The surface this nanobody covered on its target, an alphaproteobacterial HicA family toxin from a type II toxin-antitoxin system, had two parts: a helix face mixing hydrophobic and basic side chains, and a loop running into a strand with backbone groups available for hydrogen bonding. Nothing was measured at the bench; all structures and binding effects were computed.

Target sequence: MARKRSLLARMKANPRADWTIADLQTLCDETGLTITSPGSGSHYKIHSPHLSGILTVPARRPIKPVYVRMLVALCESHLGERGAQE

Starting nanobody: QVQLQESGGGLVQAGGSLRVSCAASGRTSSINTVAWFRQAPGKEREFLAAMFWGGVLEYGDSVRGRFTISRDYAKNSVDLQLDGLRPEDTAVYYCAAALNMGPPEEPSSYDYWGQGTQVTVSS

Backbone model:
């Protein structure tokens, strides 16, 4: 039944895994979250057009699990609101 | 404008417990992070715990396992339960709130601060 798990489900199940910024970018691309690279700064910024607030993730390895957990929470709310507004 | 008010501080013997509460008023619907810090005399402000949108929690290393952040829905407050208190926990405890979700341990992540509540732990 659930033989292939989505990236979101895998991040939710194990936020302590060795996730990379590329994994976070892939999730944002797949779900419609906006991710902005730091340019000359030190942080990636992630937001939903449907929600208030910006998630700020430091551009350094390793990515602390708290940021993965925050991204999962943001993503789940984003998907709920996206469906409601279309 | 958001106004934060801490309460619940006081004097307690070592080994005791105390609960501090943070009540927010004003335009609170945009608050995505609430956190607790403390500052002892002569020391830098220290991160204790944060609650992010969606209930995601983070704790400072020095207090992990002893302090618990939670929401009190009856009082509409974000509380910090302080257990196993030691004299070195003596400090002013501050509530902070942010419109965004940034590094929890950085004071610069927070847009609003309360006035603080004194916690004193006697030996």
């Amino acid at each position: 039944m659930a033989r292939k798990r989505s990236l979101l489900a895998r991040m939710k199940a194990n936020p302590r895994a060795d996730w990379t910024i590329a994994d976070l970018q892939t999730l944002c691309d797949e779900t419609g979250l906006t991710i902005t690279s730091p340019g000359s700064g030190s942080h990636y910024k992630i937001h939903s057009p449907h929600l208030s607030g910006i998630l700020t993730v430091p551009a350094r390895r390793p990515i602390k699990p708290v940021y993965v957990r925050m991204l999962v929470a943001l993503c789940e709310s984003h998907l709920g609101e996206r469906g409601a507004q279309e | 404008q958001v106004q934060l008010q801490e309460s619940g501080g006081g004097l307690v013997q070592a080994g005791g417990s105390l609960r501090v509460s943070c009540a927010a008023s004003g335009r609170t619907s945009s608050i995505n992070t609430v956190a607790w810090f403390r500052q002892a005399p002569g020391k830098e402000r220290e991160f204790l715990a944060a609650m992010f949108w969606g209930g995601v929690l983070e704790y400072g290393d020095s207090v992990r396992g002893r302090f618990t952040i939670s929401r009190d829905y009856a009082k509409n407050s974000v509380d910090l339960q302080l257990d196993g208190l030691r004299p070195e926990d003596t400090a002013v405890y501050y509530c902070a709130a942010a419109l965004n979700m940034g590094p929890p341990e950085e004071p610069s992540s927070y847009d609003y601060w309360g006035q603080g509540t004194q916690v004193t732990v006697s030996s």

Numbering is sequential along each chain, not an antibody scheme. At the start, the binder's CDR2 lay against target V66, R69, M70 and S77, while CDR3 met target I54, L55 and T56 and formed a salt bridge with target K64. Each variant was compared with the baseline, meaning the best design up to that point.

## Variant 1: W53L

The W53L variant's engagement with the target was predicted to intensify. In CDR2, the tryptophan had rested against target S77, whereas leucine met L74, a more natural partner for a hydrophobic side chain. Binder N32 also gained a hydrogen bond to the target S52 backbone, and binder F52 lost contact with target V66, so the benefit may have involved some resettling of the loops. This became the baseline.

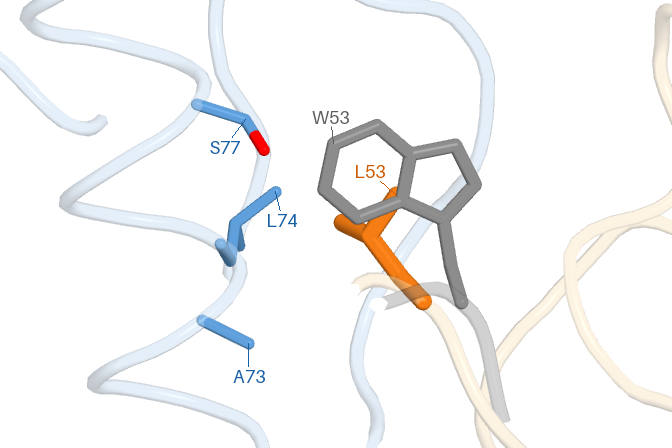
W53L beside target A73, L74 and S77, with the old side chain gray, the new one orange and target residues blue. In every panel, a dashed line is a polar contact in that particular model; some don't hold up in repeat predictions, and the text doesn't count them.

## Variant 2: F52I

When the binder took on F52I, its modelled engagement was enhanced. Both side chains at this CDR2 position leaned on target M70, but binder L53 now also reached target A73, and binder M101 added target G53 and I54. The smaller hydrophobe may have let both loops sit closer. F52I was carried forward alongside W53L.

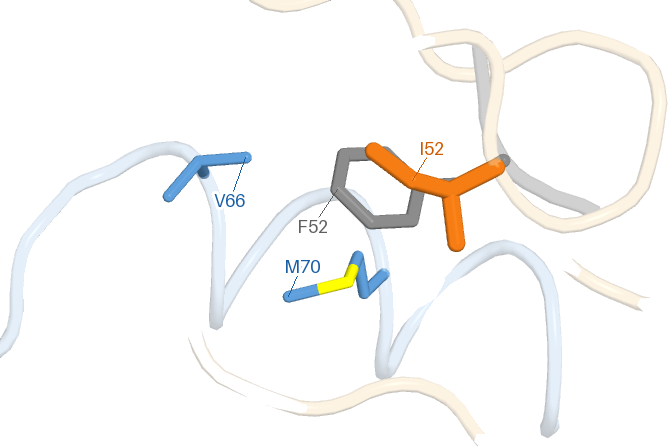
F52I with target V66 and M70.

## Variant 3: E58A

In the model, E58A appeared to leave the binder no better or worse at binding. The CDR2 glutamate had contacted target V66 and formed a salt bridge with R69; alanine only grazed V66. Salt bridges often recover little more than the cost of stripping water from their charges, which might explain the indifference. The baseline kept E58.

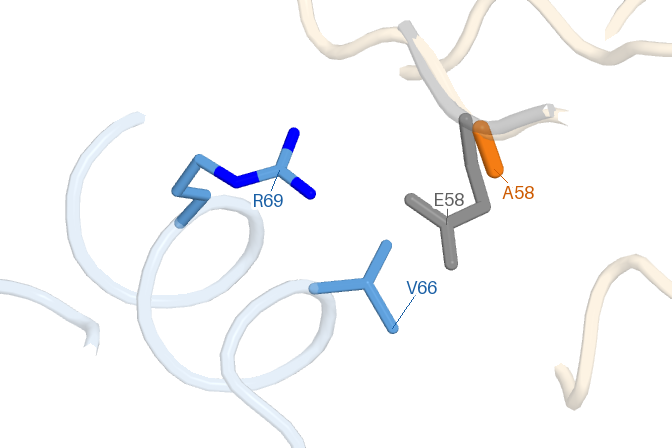
E58A with target V66 and R69.

## Variant 4: N32H

N32H did not appreciably alter predicted binding. Histidine at this CDR1 position kept asparagine's hydrogen bond to the target S52 backbone, and it also bonded to that serine's side chain and nestled against it. The added contacts brought no evident benefit, so N32 stayed.

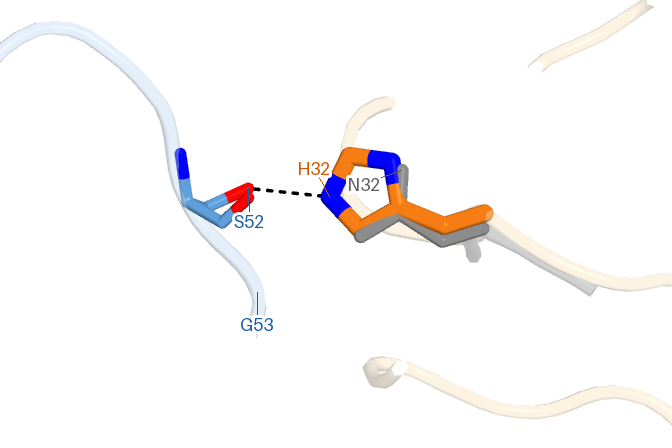
N32H with target S52 and G53.

## Variant 5: M101Y

For M101Y, the model expected binding to fall sharply. The CDR3 methionine had lain along target G53, I54 and L55, its backbone hydrogen-bonded to those of I54 and T56. Tyrosine retained all of this and added a bond to the target S52 backbone. The contacts did not explain the loss, though a rigid ring may have fitted less comfortably than a flexible chain.

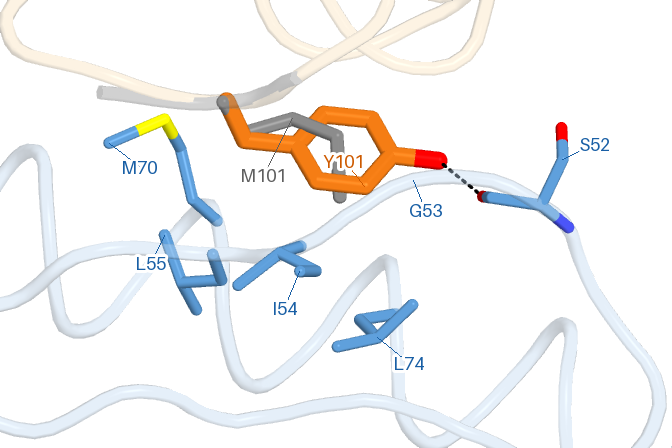
M101Y among target S52, G53, I54, L55, M70 and L74.

## Variant 6: V56D

The V56D variant's predicted engagement faded severely. Valine in CDR2 had sat against target R69 and M70, and with aspartate the binder could not be placed reliably. Although a nearby arginine might seem to welcome an acid, valine had probably been covering nonpolar surface, where burying a charge is costly.

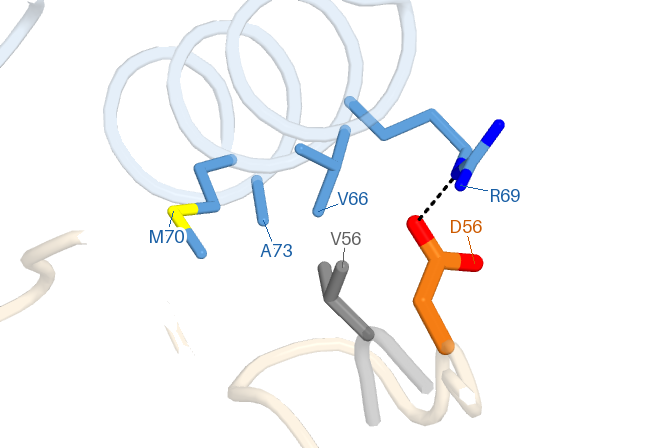
V56D with target V66, R69, M70 and A73.

## Variant 7: L53W

With L53W, which restored the original tryptophan beside binder I52, modelled engagement was greatly impaired. Tryptophan kept leucine's contacts with target A73 and L74 and added S77, while binder P103 and P104 reached target P58 and Y67. However, binder N32 lost its bond to the target S52 backbone. As in the first variant, that bond accompanied leucine and not tryptophan, suggesting that the large ring changed how the binder sat.

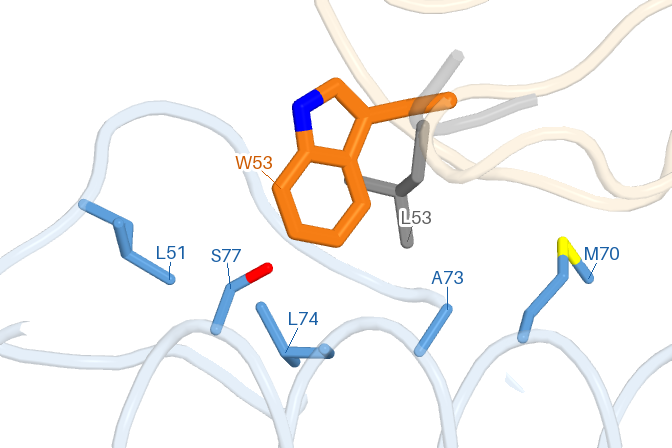
L53W among target L51, M70, A73, L74 and S77.

## Variant 8: M101F

In the model, M101F appeared to leave the binder far worse at binding. Phenylalanine still lay along target G53, I54 and L55 but lost the backbone pairing with T56. In CDR2, L53 parted from target L74, and V56 from target R69 and M70. Extra bulk in CDR3 may have levered the neighboring loop off the helix.

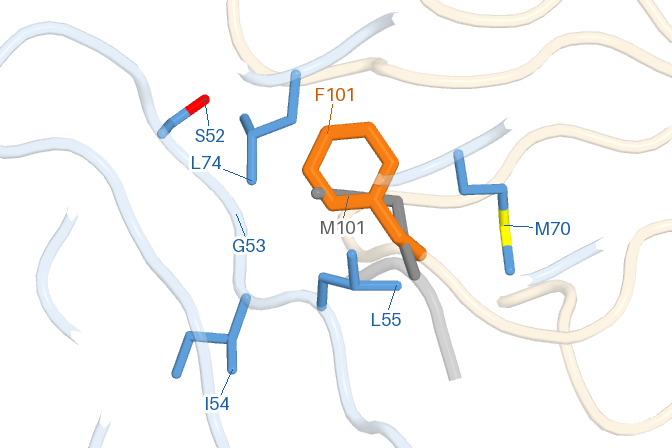
M101F among target S52, G53, I54, L55, M70 and L74.

## Variant 9: M101L

M101L reduced predicted binding, though less than the aromatic substitutions had. Leucine preserved the backbone bonds to target I54 and T56 and the contact with L55, but no longer fitted against G53 and I54. Similar size and hydrophobicity were apparently insufficient without methionine's unbranched reach, and the baseline kept M101.

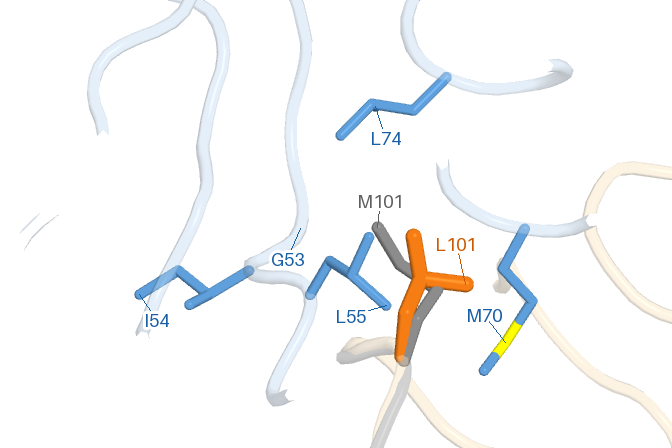
M101L with target G53, I54, L55, M70 and L74.

## Variant 10: L57I

For L57I, the model expected binding to hold. This CDR2 residue hydrogen-bonded to target R69 through its backbone both before and after, and such a bond need not depend on where the side chain branches. The baseline was unchanged.

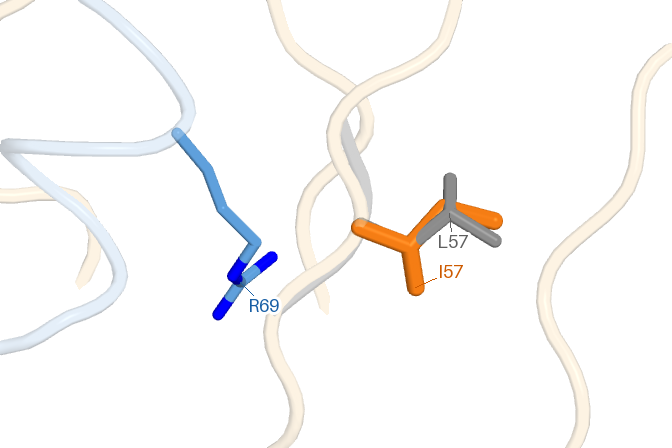
L57I beside target R69.

## Variant 11: N32V

The N32V variant's engagement was predicted to weaken. Valine has no polar side-chain group, and it merely brushed target S52 where asparagine had bonded to the backbone. Since histidine had kept that bond and been tolerated, hydrogen bonding seemed to be this position's useful contribution.

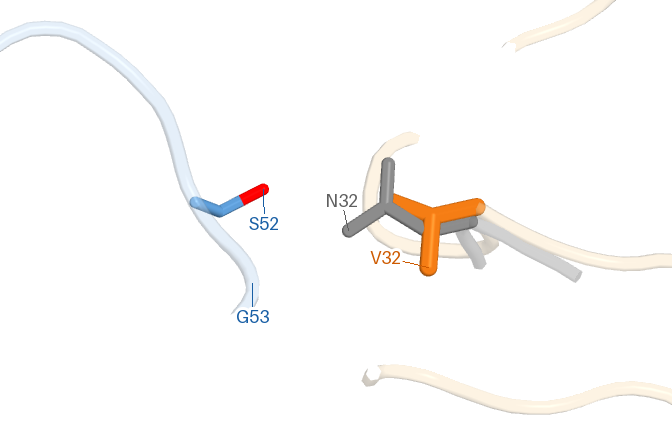
N32V with target S52 and G53.

## Variant 12: N100L

Once the binder took on N100L, its computed engagement was badly impaired. The CDR3 asparagine had rested on target I54 and hydrogen-bonded to its backbone; with leucine, no dependable arrangement of the complex emerged. Leucine is similar in size but cannot make that side-chain bond, so it may have left a target backbone group without a partner.

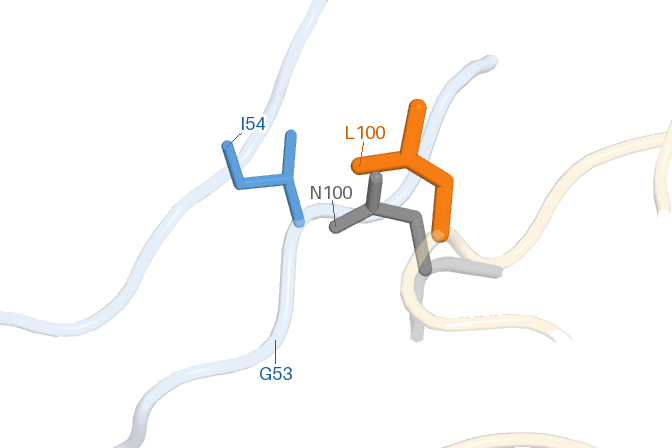
N100L with target G53 and I54.

## Variant 13: I52Q

In the model, I52Q appeared to make the nanobody a much poorer binder. Isoleucine had pressed against target M70, whereas the glutamine variant's placement was too uncertain to read contacts from. A polar amide was presumably a poor match for this greasy part of the helix.

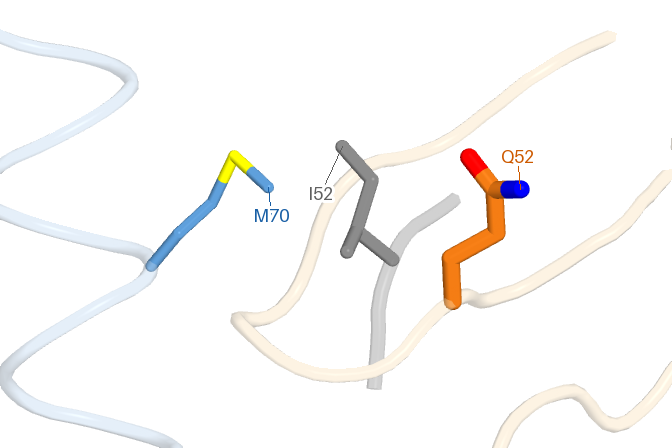
I52Q beside target M70.

## Variant 14: M101W

M101W strongly reduced predicted binding. Tryptophan added contacts with target A73 and L74 and a bond to the S52 backbone, and binder P104 met target V66. But the backbone pairing with target T56 disappeared, binder L53 lost target A73 and L74, and binder V56 lost target R69. The ring seemed to take over helix surface that CDR2 had already been covering.

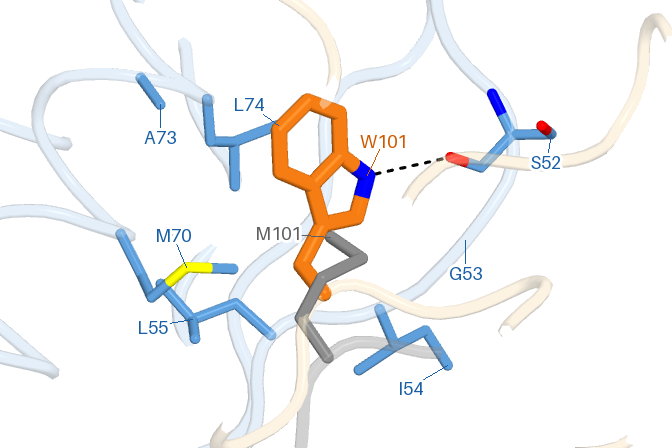
M101W among target S52, G53, I54, L55, M70, A73 and L74.

## Variant 15: G102T

For G102T, the model expected a steep fall in binding. Glycine and threonine both made only glancing contact with target T56 and M70, so the contacts offered no explanation. Glycine permits backbone angles that threonine resists, and CDR3 may have needed that freedom between M101 and its two prolines.

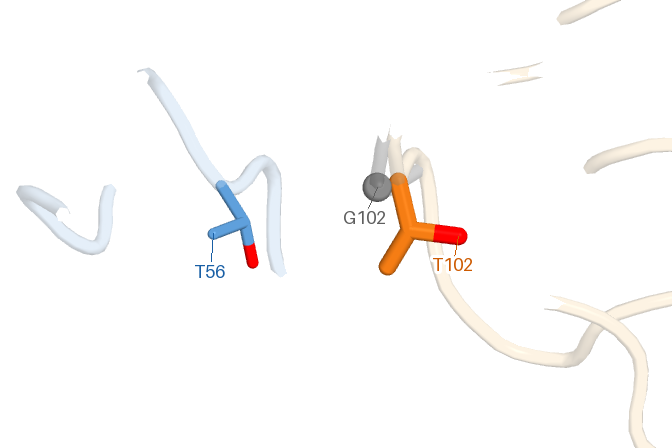
G102T beside target T56.

## Variant 16: L53M

The L53M variant's predicted engagement remained steady. Methionine kept leucine's contacts with target A73 and L74 and extended to M70. A medium-sized, nonaromatic hydrophobe apparently sufficed here, with no reward for the extra reach. L53 stayed in the baseline.

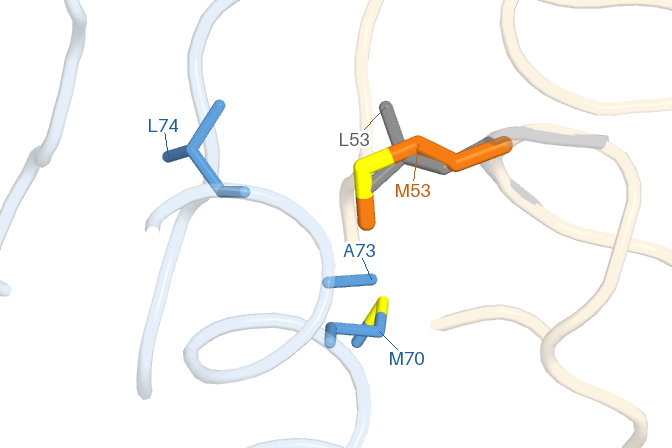
L53M with target M70, A73 and L74.

## Variant 17: N100S

With N100S, the binder's modelled engagement was preserved. Serine, like asparagine, touched target I54 and hydrogen-bonded to its backbone. Set beside the leucine result, this suggested that the polar group mattered more than matching asparagine's size. The baseline retained N100.

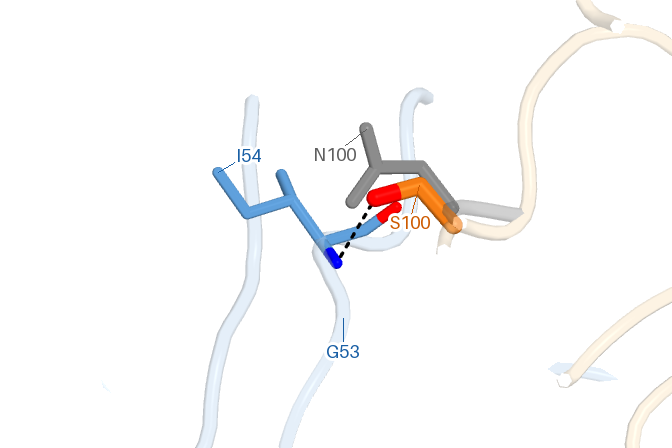
N100S with target G53 and I54.

## Variant 18: M101D

In the model, M101D appeared to leave binding far weaker. Methionine had lined target G53, I54 and L55, but the aspartate variant could not be positioned with any certainty. A short, charged side chain probably sacrificed that hydrophobic fit while also resisting burial.

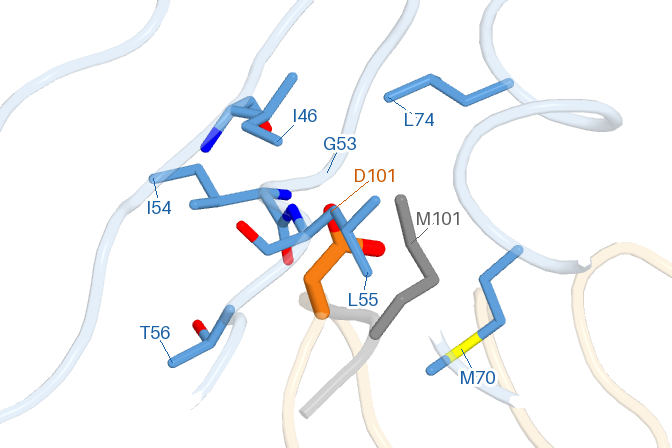
M101D, laid onto the earlier design's pose, with target I46, G53, I54, L55, T56, M70 and L74.

## Variant 19: I52A

I52A lowered predicted binding. Alanine still contacted target M70, but binder M101 lost the snug fit against target G53 and I54 that had arrived with F52I. Isoleucine's intermediate size may have supported CDR3 in a way that neither phenylalanine nor alanine could, and it stayed.

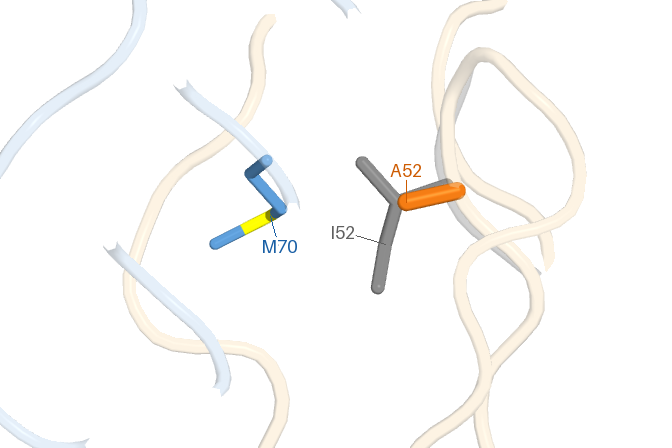
I52A beside target M70.

## The final design and what the predictions favored

The best design was W53L/F52I, predicted to bind far better than the starting nanobody, with a confidently modelled interface.

Final sequence: QVQLQESGGGLVQAGGSLRVSCAASGRTSSINTVAWFRQAPGKEREFLAAMILGGVLEYGDSVRGRFTISRDYAKNSVDLQLDGLRPEDTAVYYCAAALNMGPPEEPSSYDYWGQGTQVTVSS

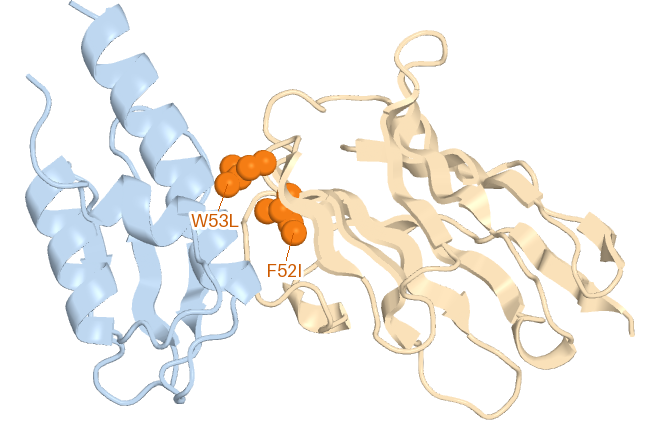
The whole final complex, with the target pale blue, the binder pale orange and the substituted binder side chains I52 and L53 as orange spheres.

Against the target helix around M70, A73 and L74, the predictions favored moderately sized hydrophobes in CDR2: isoleucine at binder position 52, leucine or methionine at 53, and valine at 56. Aromatic rings at 52 and 53 did worse, as did alanine or glutamine at 52 and aspartate at 56.

Along the target's loop and strand, they favored side chains able to hydrogen-bond to backbone: asparagine or histidine at binder position 32, and asparagine or serine at 100. Binder M101, with its backbone paired to target I54 and T56, outperformed every replacement tried, and glycine was much preferred to threonine at 102. By contrast, binder position 57 accepted isoleucine and the E58 salt bridge was dispensable; the bridge from binder E105 to target K64 went untested.

On these predictions, the things to avoid were polar groups at the hydrophobic contacts, nonpolar replacements for the side chains that bonded to target backbone, and large rings at binder positions 53 and 101, even when they added contacts.